Student: The target is human transcription elongation factor 1 homolog: MGRRKSKRKPPPKKKMTGTLETQFTCPFCNHEKSCDVKMDRARNTGVISCTVCLEEFQTPITYLSEPVDVYSDWIDACEAANQ

The starting antibody Fv is: VH: EVQLVESGGGLVQPGGSLRLSCAASGFTFLGRWMNWVRQAPGKGLEWVGEILSSPFSYTTHYAESVKGRFTISRDDSKNSLYLQMNSLKTEDTAVYYCARLHPYIDENGTLWYSFDPWGQGTTVTVSS VL: DIVMTQTPLSLSVTPGQPASISCKSSQSLLTSEGDTYLNWVLQKPGQSPQRLIYEVSKLASGVPDRFSGSGSGTDFTLKISRVEAEDVGVYYCMQILGGTTFGQGTKLEIK

Folding the sequences together gives this model.
């Protein structure tokens, strides 16, 4: 009897292809359109990294967060570190 | 080169205190989650605790075996991680490692995490 | 806490022969997003630990392709297709889904 619900996988996610959806400039190497953002909702963490210099950052997210919020947090953190 | 270097280990009596340091270089320490892991002589790895980054309000978590006695802190301006150990017991004798939680987004857009790098370790001996 | 259990705890292998290490978690490591936060770590004699495998099956940079990882949910396996002398050490599985916990370790030796 029964449906196999406990092992149901989430719907397949489309492969995130490059940085085209978000197009952010890296604050470390200044390469334009180089930053990928991944919203890790399982850990409530936004992750951003540069495909050129490989610098990366993690910041908390909610279900309302957008990739630009992750980028903005990264910029703010970089400015704070330079104080 | 990406590197972590622990220091501050030594011999201490039960009930004593010791402060360990972990110096980071070759990567942006700001924004990284950091961990302490220990290994008693002849035993396996045991997670001690973690400290999250500034965006997470520097939240810390500890293994039950050390709660209330150990405190993890960091100084982002000095790229340094610390472990304050109080009320030390003989069972706290171990090599203590620091490790960075490293997130990575691969070419397919897949996110994963690992502990990398690990430091070389610093030895704490608690004995009378 | 998520308990990680490894078997065997010690393994002695003739060079060139395969090795297999099992790791079981007390609860599923599969997230609702389809990720599985299971890593393998190697500690060679006299050295600090180093990453080996992440996300069940992805080899860390510099790890030879004779290593492989597999599994899902609660059951995971590390395999070495042909053991070499440089593979001696202690292998740990670890989870990073809820806190961090390690298996007991599996000591690999050459016979």
């Amino acid at each position: 009897m029964g449906r196999r619900k406990s092992k149901r996988k989430p719907p397949p996610k489309k492969k995130m292809t490059g940085t085209l959806e978000t197009q952010f400039t890296c604050p470390f190497c200044n390469h334009e359109k180089s930053c990928d953002v991944k919203m890790d909702r399982a850990r409530n963490t936004g992750v951003i990294s540069c495909t050129v210099c490989l610098e990366e950052f993690q910041t908390p997210i909610t279900y309302l967060s957008e990739p630009v919020d992750v980028y903005s947090d990264w910029i703010d953190a970089c400015e704070a570190a330079n104080q | 080169e990406v590197q972590l270097v622990e220091s501050g280990g030594g011999l201490v009596q039960p009930g004593g205190s010791l402060r360990l340091s972990c110096a980071a270089s070759g990567f942006t320490f700001l924004g990284r989650w950091m961990n302490w892991v220990r290994q008693a002589p002849g035993k396996g790895l045991e997670w001690v605790g973690e400290i999250l980054s500034s965006p997470f309000s520097y939240t810390t978590h500890y293994a039950e075996s050390v709660k209330g006695r150990f405190t993890i802190s960091r100084d982002d301006s000095k790229n340094s991680l610390y472990l304050q150990m109080n009320s030390l017991k003989t069972e706290d004798t171990a090599v203590y490692y620091c490790a960075r939680l490293h997130p990575y987004i691969d070419e397919n857009g897949t996110l994963w995490y690992s502990f990398d790098p690990w430091g070389q370790g610093t030895t704490v001996t608690v004995s009378s | 806490d998520i308990v990680m259990t490894q078997t065997p705890l010690s393994l002695s292998v003739t060079p060139g022969q395969p090795a297999s290490i099992s790791c079981k978690s007390s609860q599923s490591l599969l997230t609702s997003e389809g990720d599985t936060y299971l890593n393998w770590v190697l500690q060679k004699p006299g050295q600090s630990p180093q990453r080996l495998i992440y996300e069940v099956s992805k080899l860390a940079s510099g790890v030879p392709d004779r290593f492989s990882g597999s599994g899902s949910g609660t059951d995971f396996t590390l395999k070495i297709s042909r053991v070499e002398a440089e593979d001696v050490g202690v292998y740990y599985c670890m989870q990073i889904l809820g806190g961090t916990t390690f298996g007991q370790g599996t000591k690999l030796e050459i016979k």

Tutor: Every structure and binding outcome here is computed, not measured.

Student: Numbering each chain sequentially, the first variant changes heavy glycine 31 to methionine, heavy serine 53 to proline, light serine 32 to aspartate and light isoleucine 96 to leucine. Heavy Gly31 grazes target Phe57 and Gln58, heavy Ser53 grazes Gln58, light Ser32 has no lasting contact, and light Ile96's backbone hydrogen-bonds to target Arg43. Does association weaken or strengthen?

Tutor: Neither, by prediction. Heavy Met31 nestles against target Phe28, Phe57, Trp74, Ala77 and Cys78, while heavy Pro53 loses touch. Gains and costs may cancel.

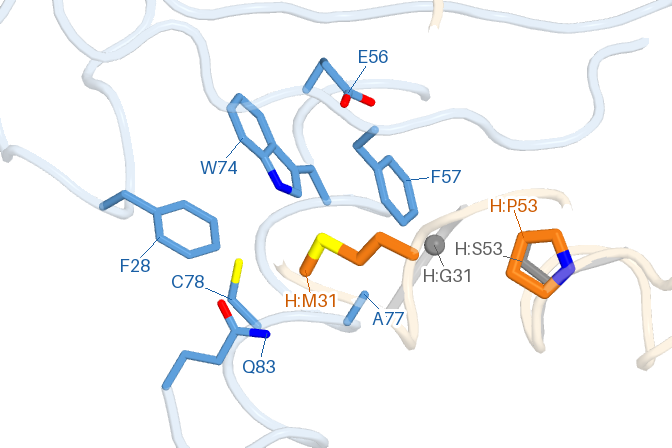
Heavy glycine 31 to methionine and serine 53 to proline near target Phe28, Phe57 and Trp74, with old side chains gray, new ones orange and target residues blue. Here and below, any dashes link polar atoms that lie close in one sampled model; the text follows the consensus of the predictions, so the two can differ.

Student: Heavy Asn108 brushes target Lys15 and Met16. Does heavy asparagine 108 to aspartate, with the noncontacting light serine 32 to valine, improve complementarity?

Tutor: No, predicted binding is about unchanged. Heavy Asp108 meets target Lys9, and heavy Glu107 pairs with target Arg4, but this lysine-rich tail may be too mobile to offer much.

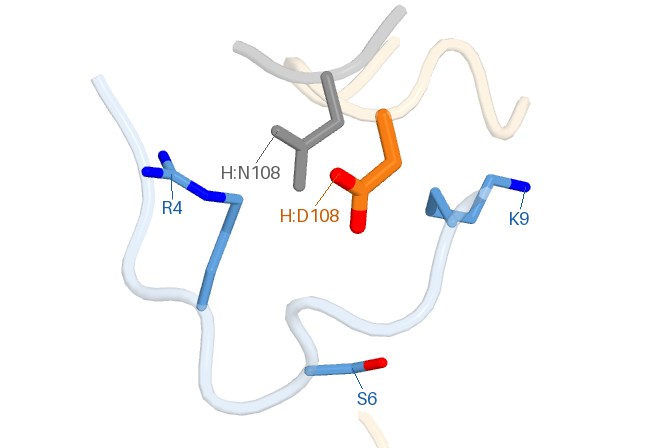
Heavy asparagine 108 to aspartate near target Arg4, Ser6 and Lys9, with the old binder overlaid on the new pose.

Student: Light Thr31 rests on target Ala42. Say whether light threonine 31 to valine hurts or helps.

Tutor: Neither, in the model. Valine keeps that contact, probably because it is similar in size and shape.

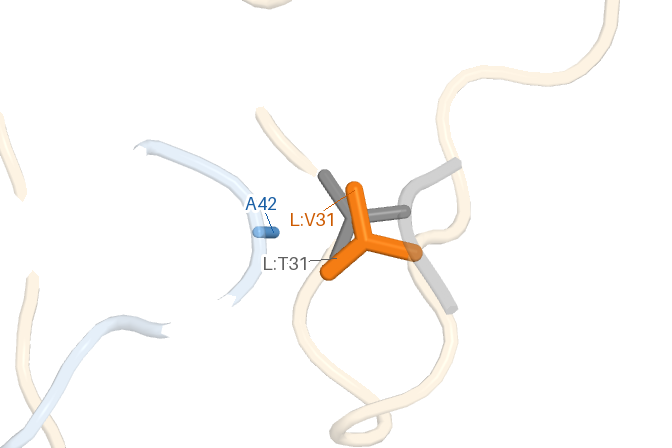
Light threonine 31 to valine beside target Ala42.

Student: Heavy Arg32 forms salt bridges with target Glu55 and Glu56, while heavy Tyr104 has no regular partner. Do heavy arginine 32 to lysine and tyrosine 104 to glutamine improve affinity?

Tutor: Yes, predicted affinity improves, and this becomes the parent sequence. Heavy Lys32 keeps the salt bridge and backbone hydrogen bond to target Glu56 but drops Glu55, and heavy Gln104 finds no partner. These contacts don't explain the gain, and either mutation could be responsible.

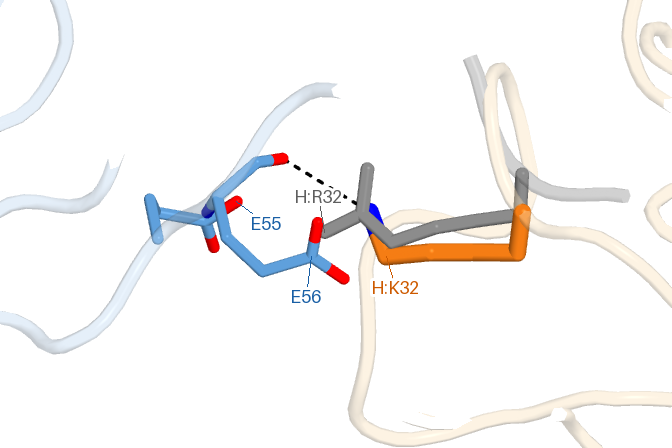
Heavy arginine 32 to lysine beside target Glu55 and Glu56.

Student: Next come heavy lysine 32 to arginine, heavy phenylalanine 56 to histidine, light glutamate 33 to aspartate and light glycine 34 to tryptophan. Heavy Lys32 holds target Glu56, heavy Phe56 covers target Thr45, Gln58, Thr59 and Pro60, light Glu33 touches target Arg41, and light Gly34 is unengaged. Is association weaker or stronger?

Tutor: Much weaker, by prediction. Heavy Arg32 retains target Glu56, and both new light residues reach target Lys13. But heavy His56 keeps only Thr59 and Pro60, and light Asp33 approaches target Asp40. Lost packing and charge repulsion may both contribute.

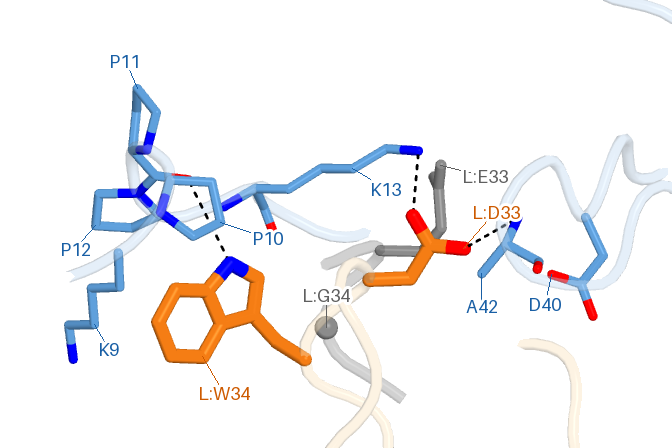
Light glutamate 33 to aspartate and glycine 34 to tryptophan near target Pro12, Lys13, Asp40 and Ala42.

Student: Heavy Gly31 only skims target Gln58. Does heavy glycine 31 to phenylalanine improve the fit?

Tutor: Yes, modelled binding improves greatly, and the mutation joins the parent sequence. The ring lies against target Phe57, Ala77 and Cys78, probably burying a hydrophobic patch that glycine leaves open. Methionine reaches this patch without a net gain, but it is more flexible and comes with other mutations.

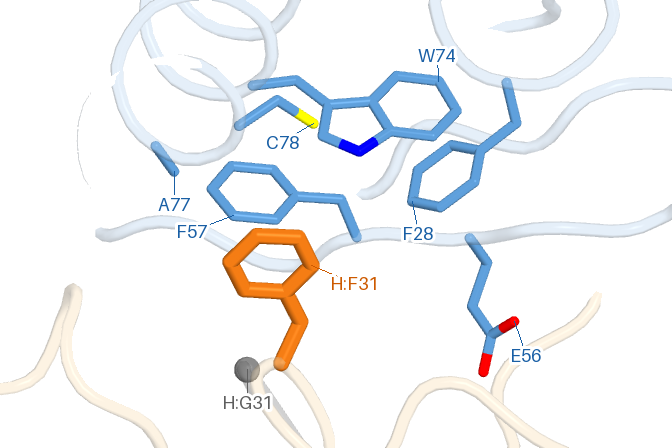
Heavy glycine 31 to phenylalanine among target Phe57, Ala77 and Cys78.

Student: Light Ile96 hydrogen-bonds to target Arg43. Does light isoleucine 96 to leucine alone hurt or help?

Tutor: Neither is predicted. The bond persists, presumably because it uses the binder's backbone.

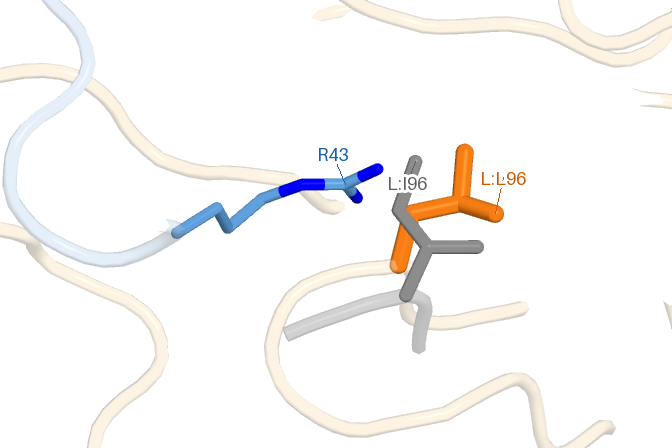
Light isoleucine 96 to leucine beside target Arg43.

Student: Heavy Phe56 now lies across target Gln58, Thr59 and Pro60. Does heavy phenylalanine 56 to asparagine raise affinity?

Tutor: No, computed affinity drops. Asparagine keeps only Pro60, and heavy Pro55 loses target Thr59. A small polar group apparently cannot replace the ring's broad surface.

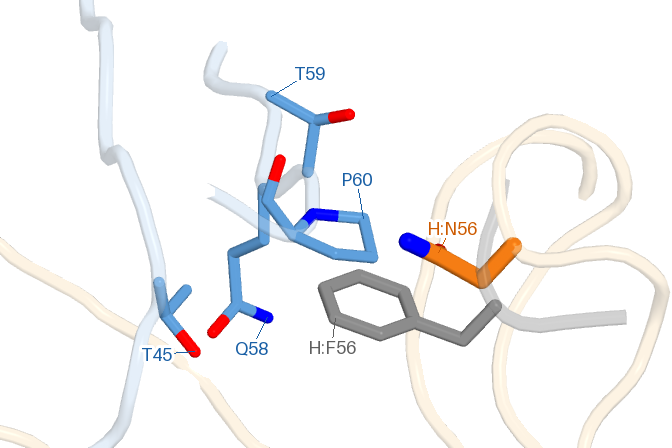
Heavy phenylalanine 56 to asparagine near target Gln58, Thr59 and Pro60.

Student: Light Leu97 brushes target Ala42 and Arg43. Does light leucine 97 to threonine, together with heavy phenylalanine 56 to asparagine, weaken or strengthen association?

Tutor: It weakens the predicted association. Heavy Asn56 merely skims the ring's former partners, and light Thr97 grazes target Arg43. The missing ring is the likeliest cause.

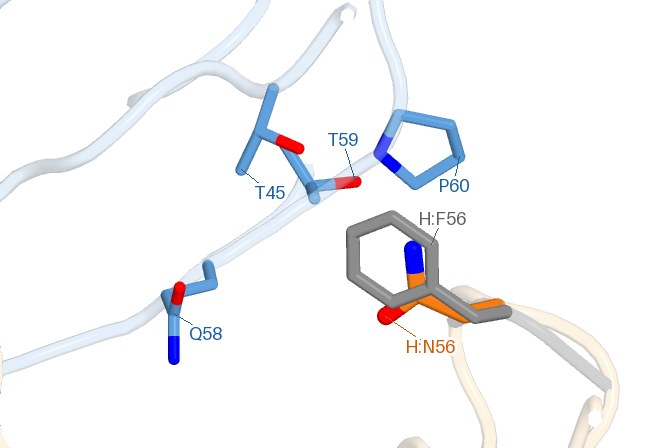
Heavy phenylalanine 56 to asparagine near target Thr45, Gln58, Thr59 and Pro60.

Student: Does heavy phenylalanine 56 to arginine better complement that same stretch of target?

Tutor: No, modelled binding is far worse. Arginine keeps target Pro60 and forms a salt bridge with Asp73, but heavy Pro55 loses target Phe57 and Thr59. The charge pair seems poor compensation for the lost packing.

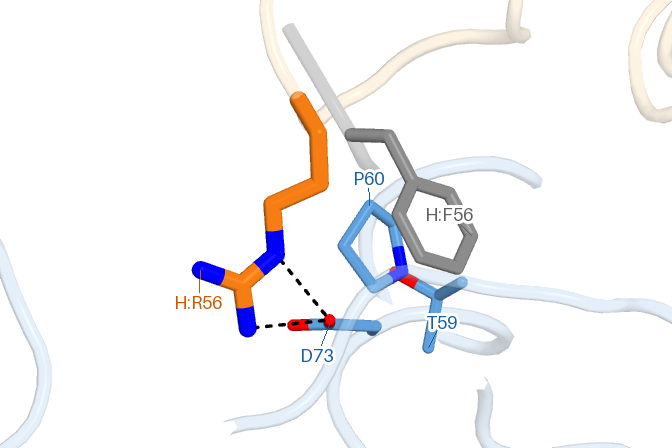
Heavy phenylalanine 56 to arginine near target Thr59, Pro60 and Asp73, with the old binder overlaid on the new pose.

Student: Heavy Glu107 just reaches target Gly18. Say whether heavy glutamate 107 to serine hurts or helps.

Tutor: Neither, as computed. Serine only brushes target Lys15, suggesting a peripheral position.

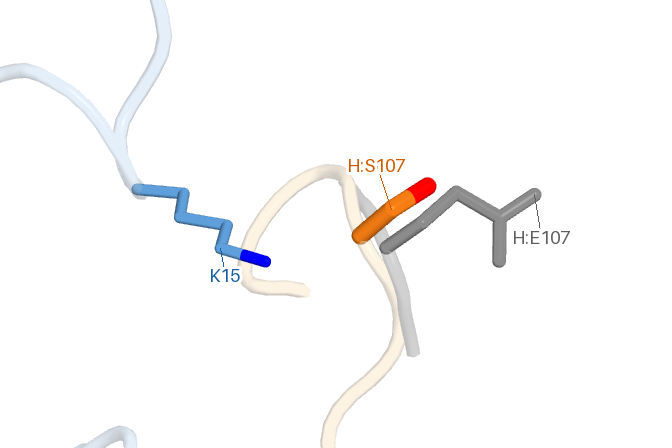
Heavy glutamate 107 to serine near target Lys15.

Student: Heavy Phe31 sits on target Phe57, Ala77 and Cys78, and heavy Phe56 on target Gln58 through Pro60. Do heavy phenylalanine 31 to methionine and phenylalanine 56 to histidine improve affinity?

Tutor: No, expected affinity falls. Heavy Met31 still fills its patch, and heavy His56 hydrogen-bonds to target Thr59 and Asp73. However, it leaves Gln58, and heavy Pro55 loses its packing. That resembles other replacements of heavy Phe56, though methionine may share the blame.

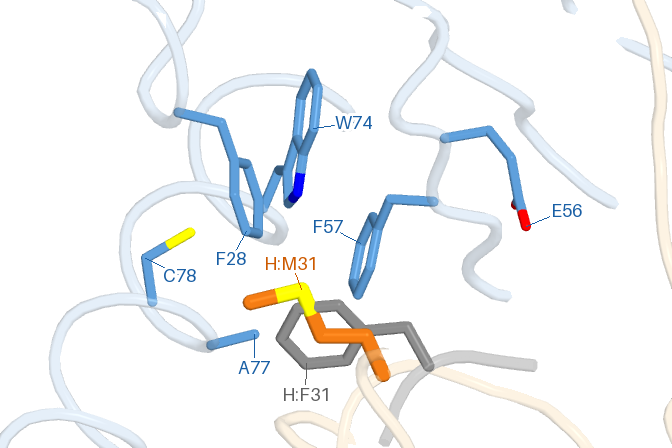
Heavy phenylalanine 31 to methionine among target Phe28, Phe57, Trp74, Ala77 and Cys78.

Student: Light Leu97 makes only glancing contact with target Ala42 and Arg43. Does light leucine 97 to glutamate weaken or strengthen association?

Tutor: It weakens it in the model. Glutamate grazes Arg43 without a salt bridge, and heavy Tyr113 loses its packing against target Asp40. An unpaired charge may be costly here.

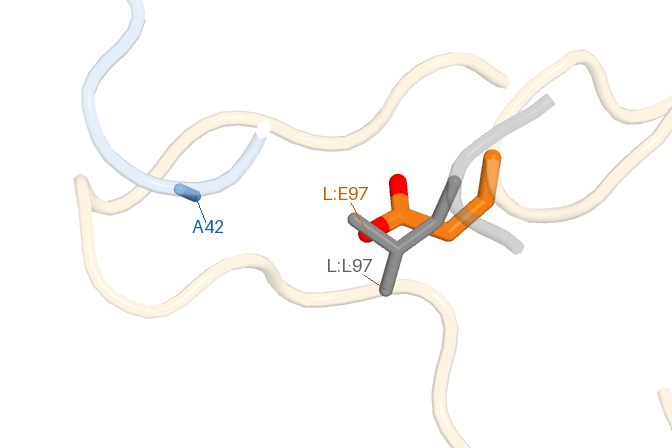
Light leucine 97 to glutamate near target Ala42.

Student: Heavy Phe56 spans target Gln58 through Pro60, and light Ile96 bonds to target Arg43. Do heavy phenylalanine 56 to leucine and light isoleucine 96 to serine improve complementarity?

Tutor: No, predicted binding worsens. Light Ser96 preserves the backbone bond, but heavy Leu56 holds only Pro60. Hydrophobicity without the ring may be insufficient, although neither mutation is tested alone.

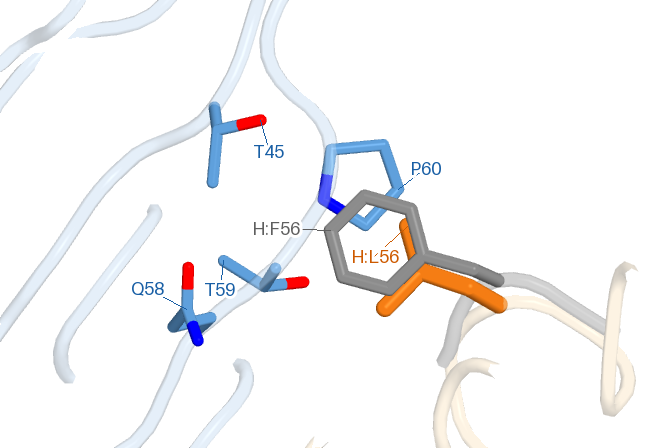
Heavy phenylalanine 56 to leucine near target Gln58, Thr59 and Pro60.

Student: Take heavy lysine 32 to histidine, tyrosine 58 to threonine and proline 103 to alanine, plus light serine 32 to aspartate. Heavy Lys32 currently pairs with target Glu55 and touches Glu56, heavy Pro103 rests on target Val47, Glu56 and Gln58, and the others lack lasting contacts. Does this hurt or help?

Tutor: Neither, by prediction. Heavy His32 hydrogen-bonds to target Glu56, while heavy Ala103 keeps only Val47. The new bond may offset the lost contacts.

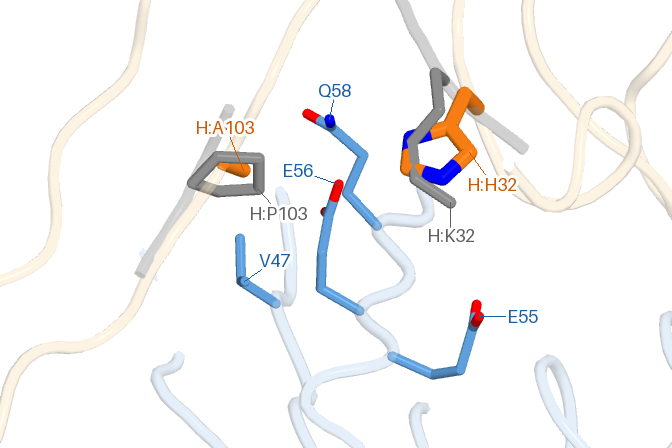
Heavy proline 103 to alanine and lysine 32 to histidine near target Val47, Glu55, Glu56 and Gln58.

Student: Now combine heavy histidine 102 to leucine and proline 103 to alanine with light serine 32 to aspartate and isoleucine 96 to leucine. Heavy His102 skims target Glu56, and the others sit as before. Does affinity improve?

Tutor: Yes, predicted affinity improves, making this the parent sequence. Heavy Leu102 presses against target Glu56, heavy Ala103 loosens its contacts, and heavy Gln104 hydrogen-bonds to target Leu54's backbone. Both light positions behave as before. Heavy Leu102 is a plausible contributor, since the other mutations appear in neutral variants, but it is never isolated.

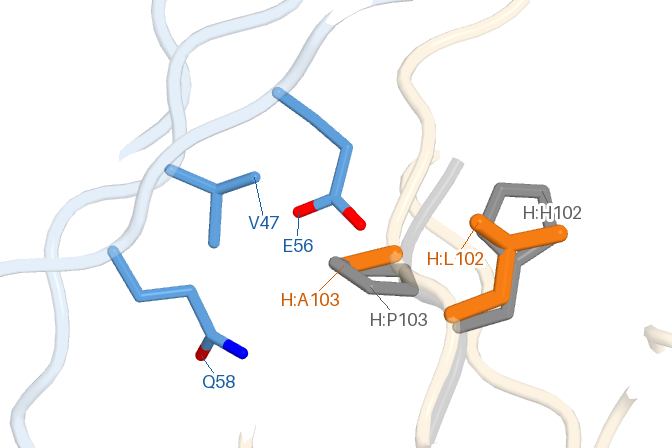
Heavy proline 103 to alanine and histidine 102 to leucine near target Val47, Glu56 and Gln58.

Student: Light Glu33 touches target Arg41, close to the similarly charged Asp40. Does light glutamate 33 to isoleucine weaken or strengthen association?

Tutor: Neither, in the model. Isoleucine meets target Lys38 instead. Relief from repulsion may be balanced by packing lost elsewhere, including heavy Tyr113 against target Asp40.

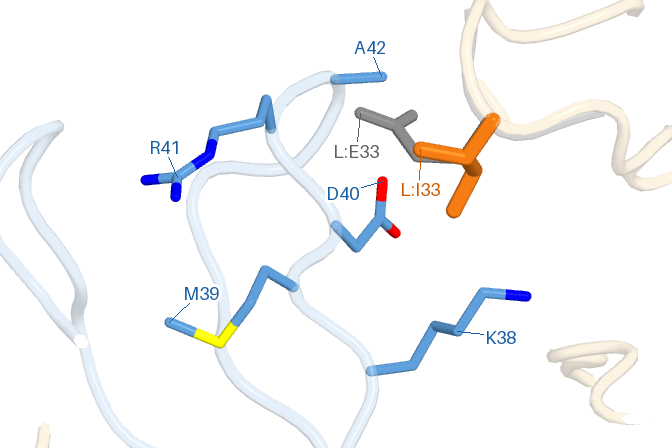
Light glutamate 33 to isoleucine near target Lys38, Asp40 and Arg41.

Student: Which sequence is best overall?

Tutor: The one carrying heavy Phe31, Lys32, Leu102, Ala103 and Gln104 with light Asp32 and Leu96. Its interface is confidently modelled, and it is predicted to bind far better than the start: VH: EVQLVESGGGLVQPGGSLRLSCAASGFTFLFKWMNWVRQAPGKGLEWVGEILSSPFSYTTHYAESVKGRFTISRDDSKNSLYLQMNSLKTEDTAVYYCARLLAQIDENGTLWYSFDPWGQGTTVTVSS VL: DIVMTQTPLSLSVTPGQPASISCKSSQSLLTDEGDTYLNWVLQKPGQSPQRLIYEVSKLASGVPDRFSGSGSGTDFTLKISRVEAEDVGVYYCMQLLGGTTFGQGTKLEIK

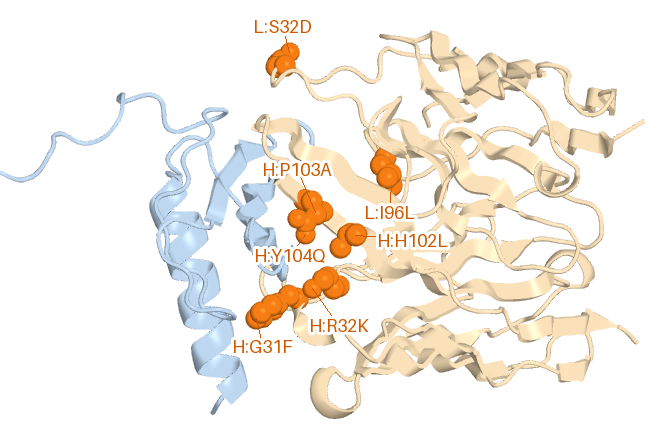
The final complex, with the target pale blue, the binder pale orange and side chains that differ from the start as orange spheres.

Student: What does this target want from a binder?

Tutor: The predictions favor phenylalanine at heavy 31, against the hydrophobic patch of target Phe28, Phe57, Trp74, Ala77 and Cys78, and at heavy 56, across target Thr45 and Gln58 through Pro60. Around target Glu56 they favor heavy Lys32 for charge pairing and Leu102 for packing, though both gain only in combination with other mutations.

The modelled interface also rests on residues never varied: hydrophobic heavy Ile105 and Leu111 cover target Lys38 and Val47, while heavy Tyr113 and light Tyr37 hydrogen-bond to target Asp40. Light 31, 33 and 96 and heavy 107 tolerate the single mutations tried.

The predictions argue against glutamate at light 97, against relying on contacts with the target's basic tail and, most consistently, against giving up heavy Phe56, even for a new hydrogen bond or salt bridge.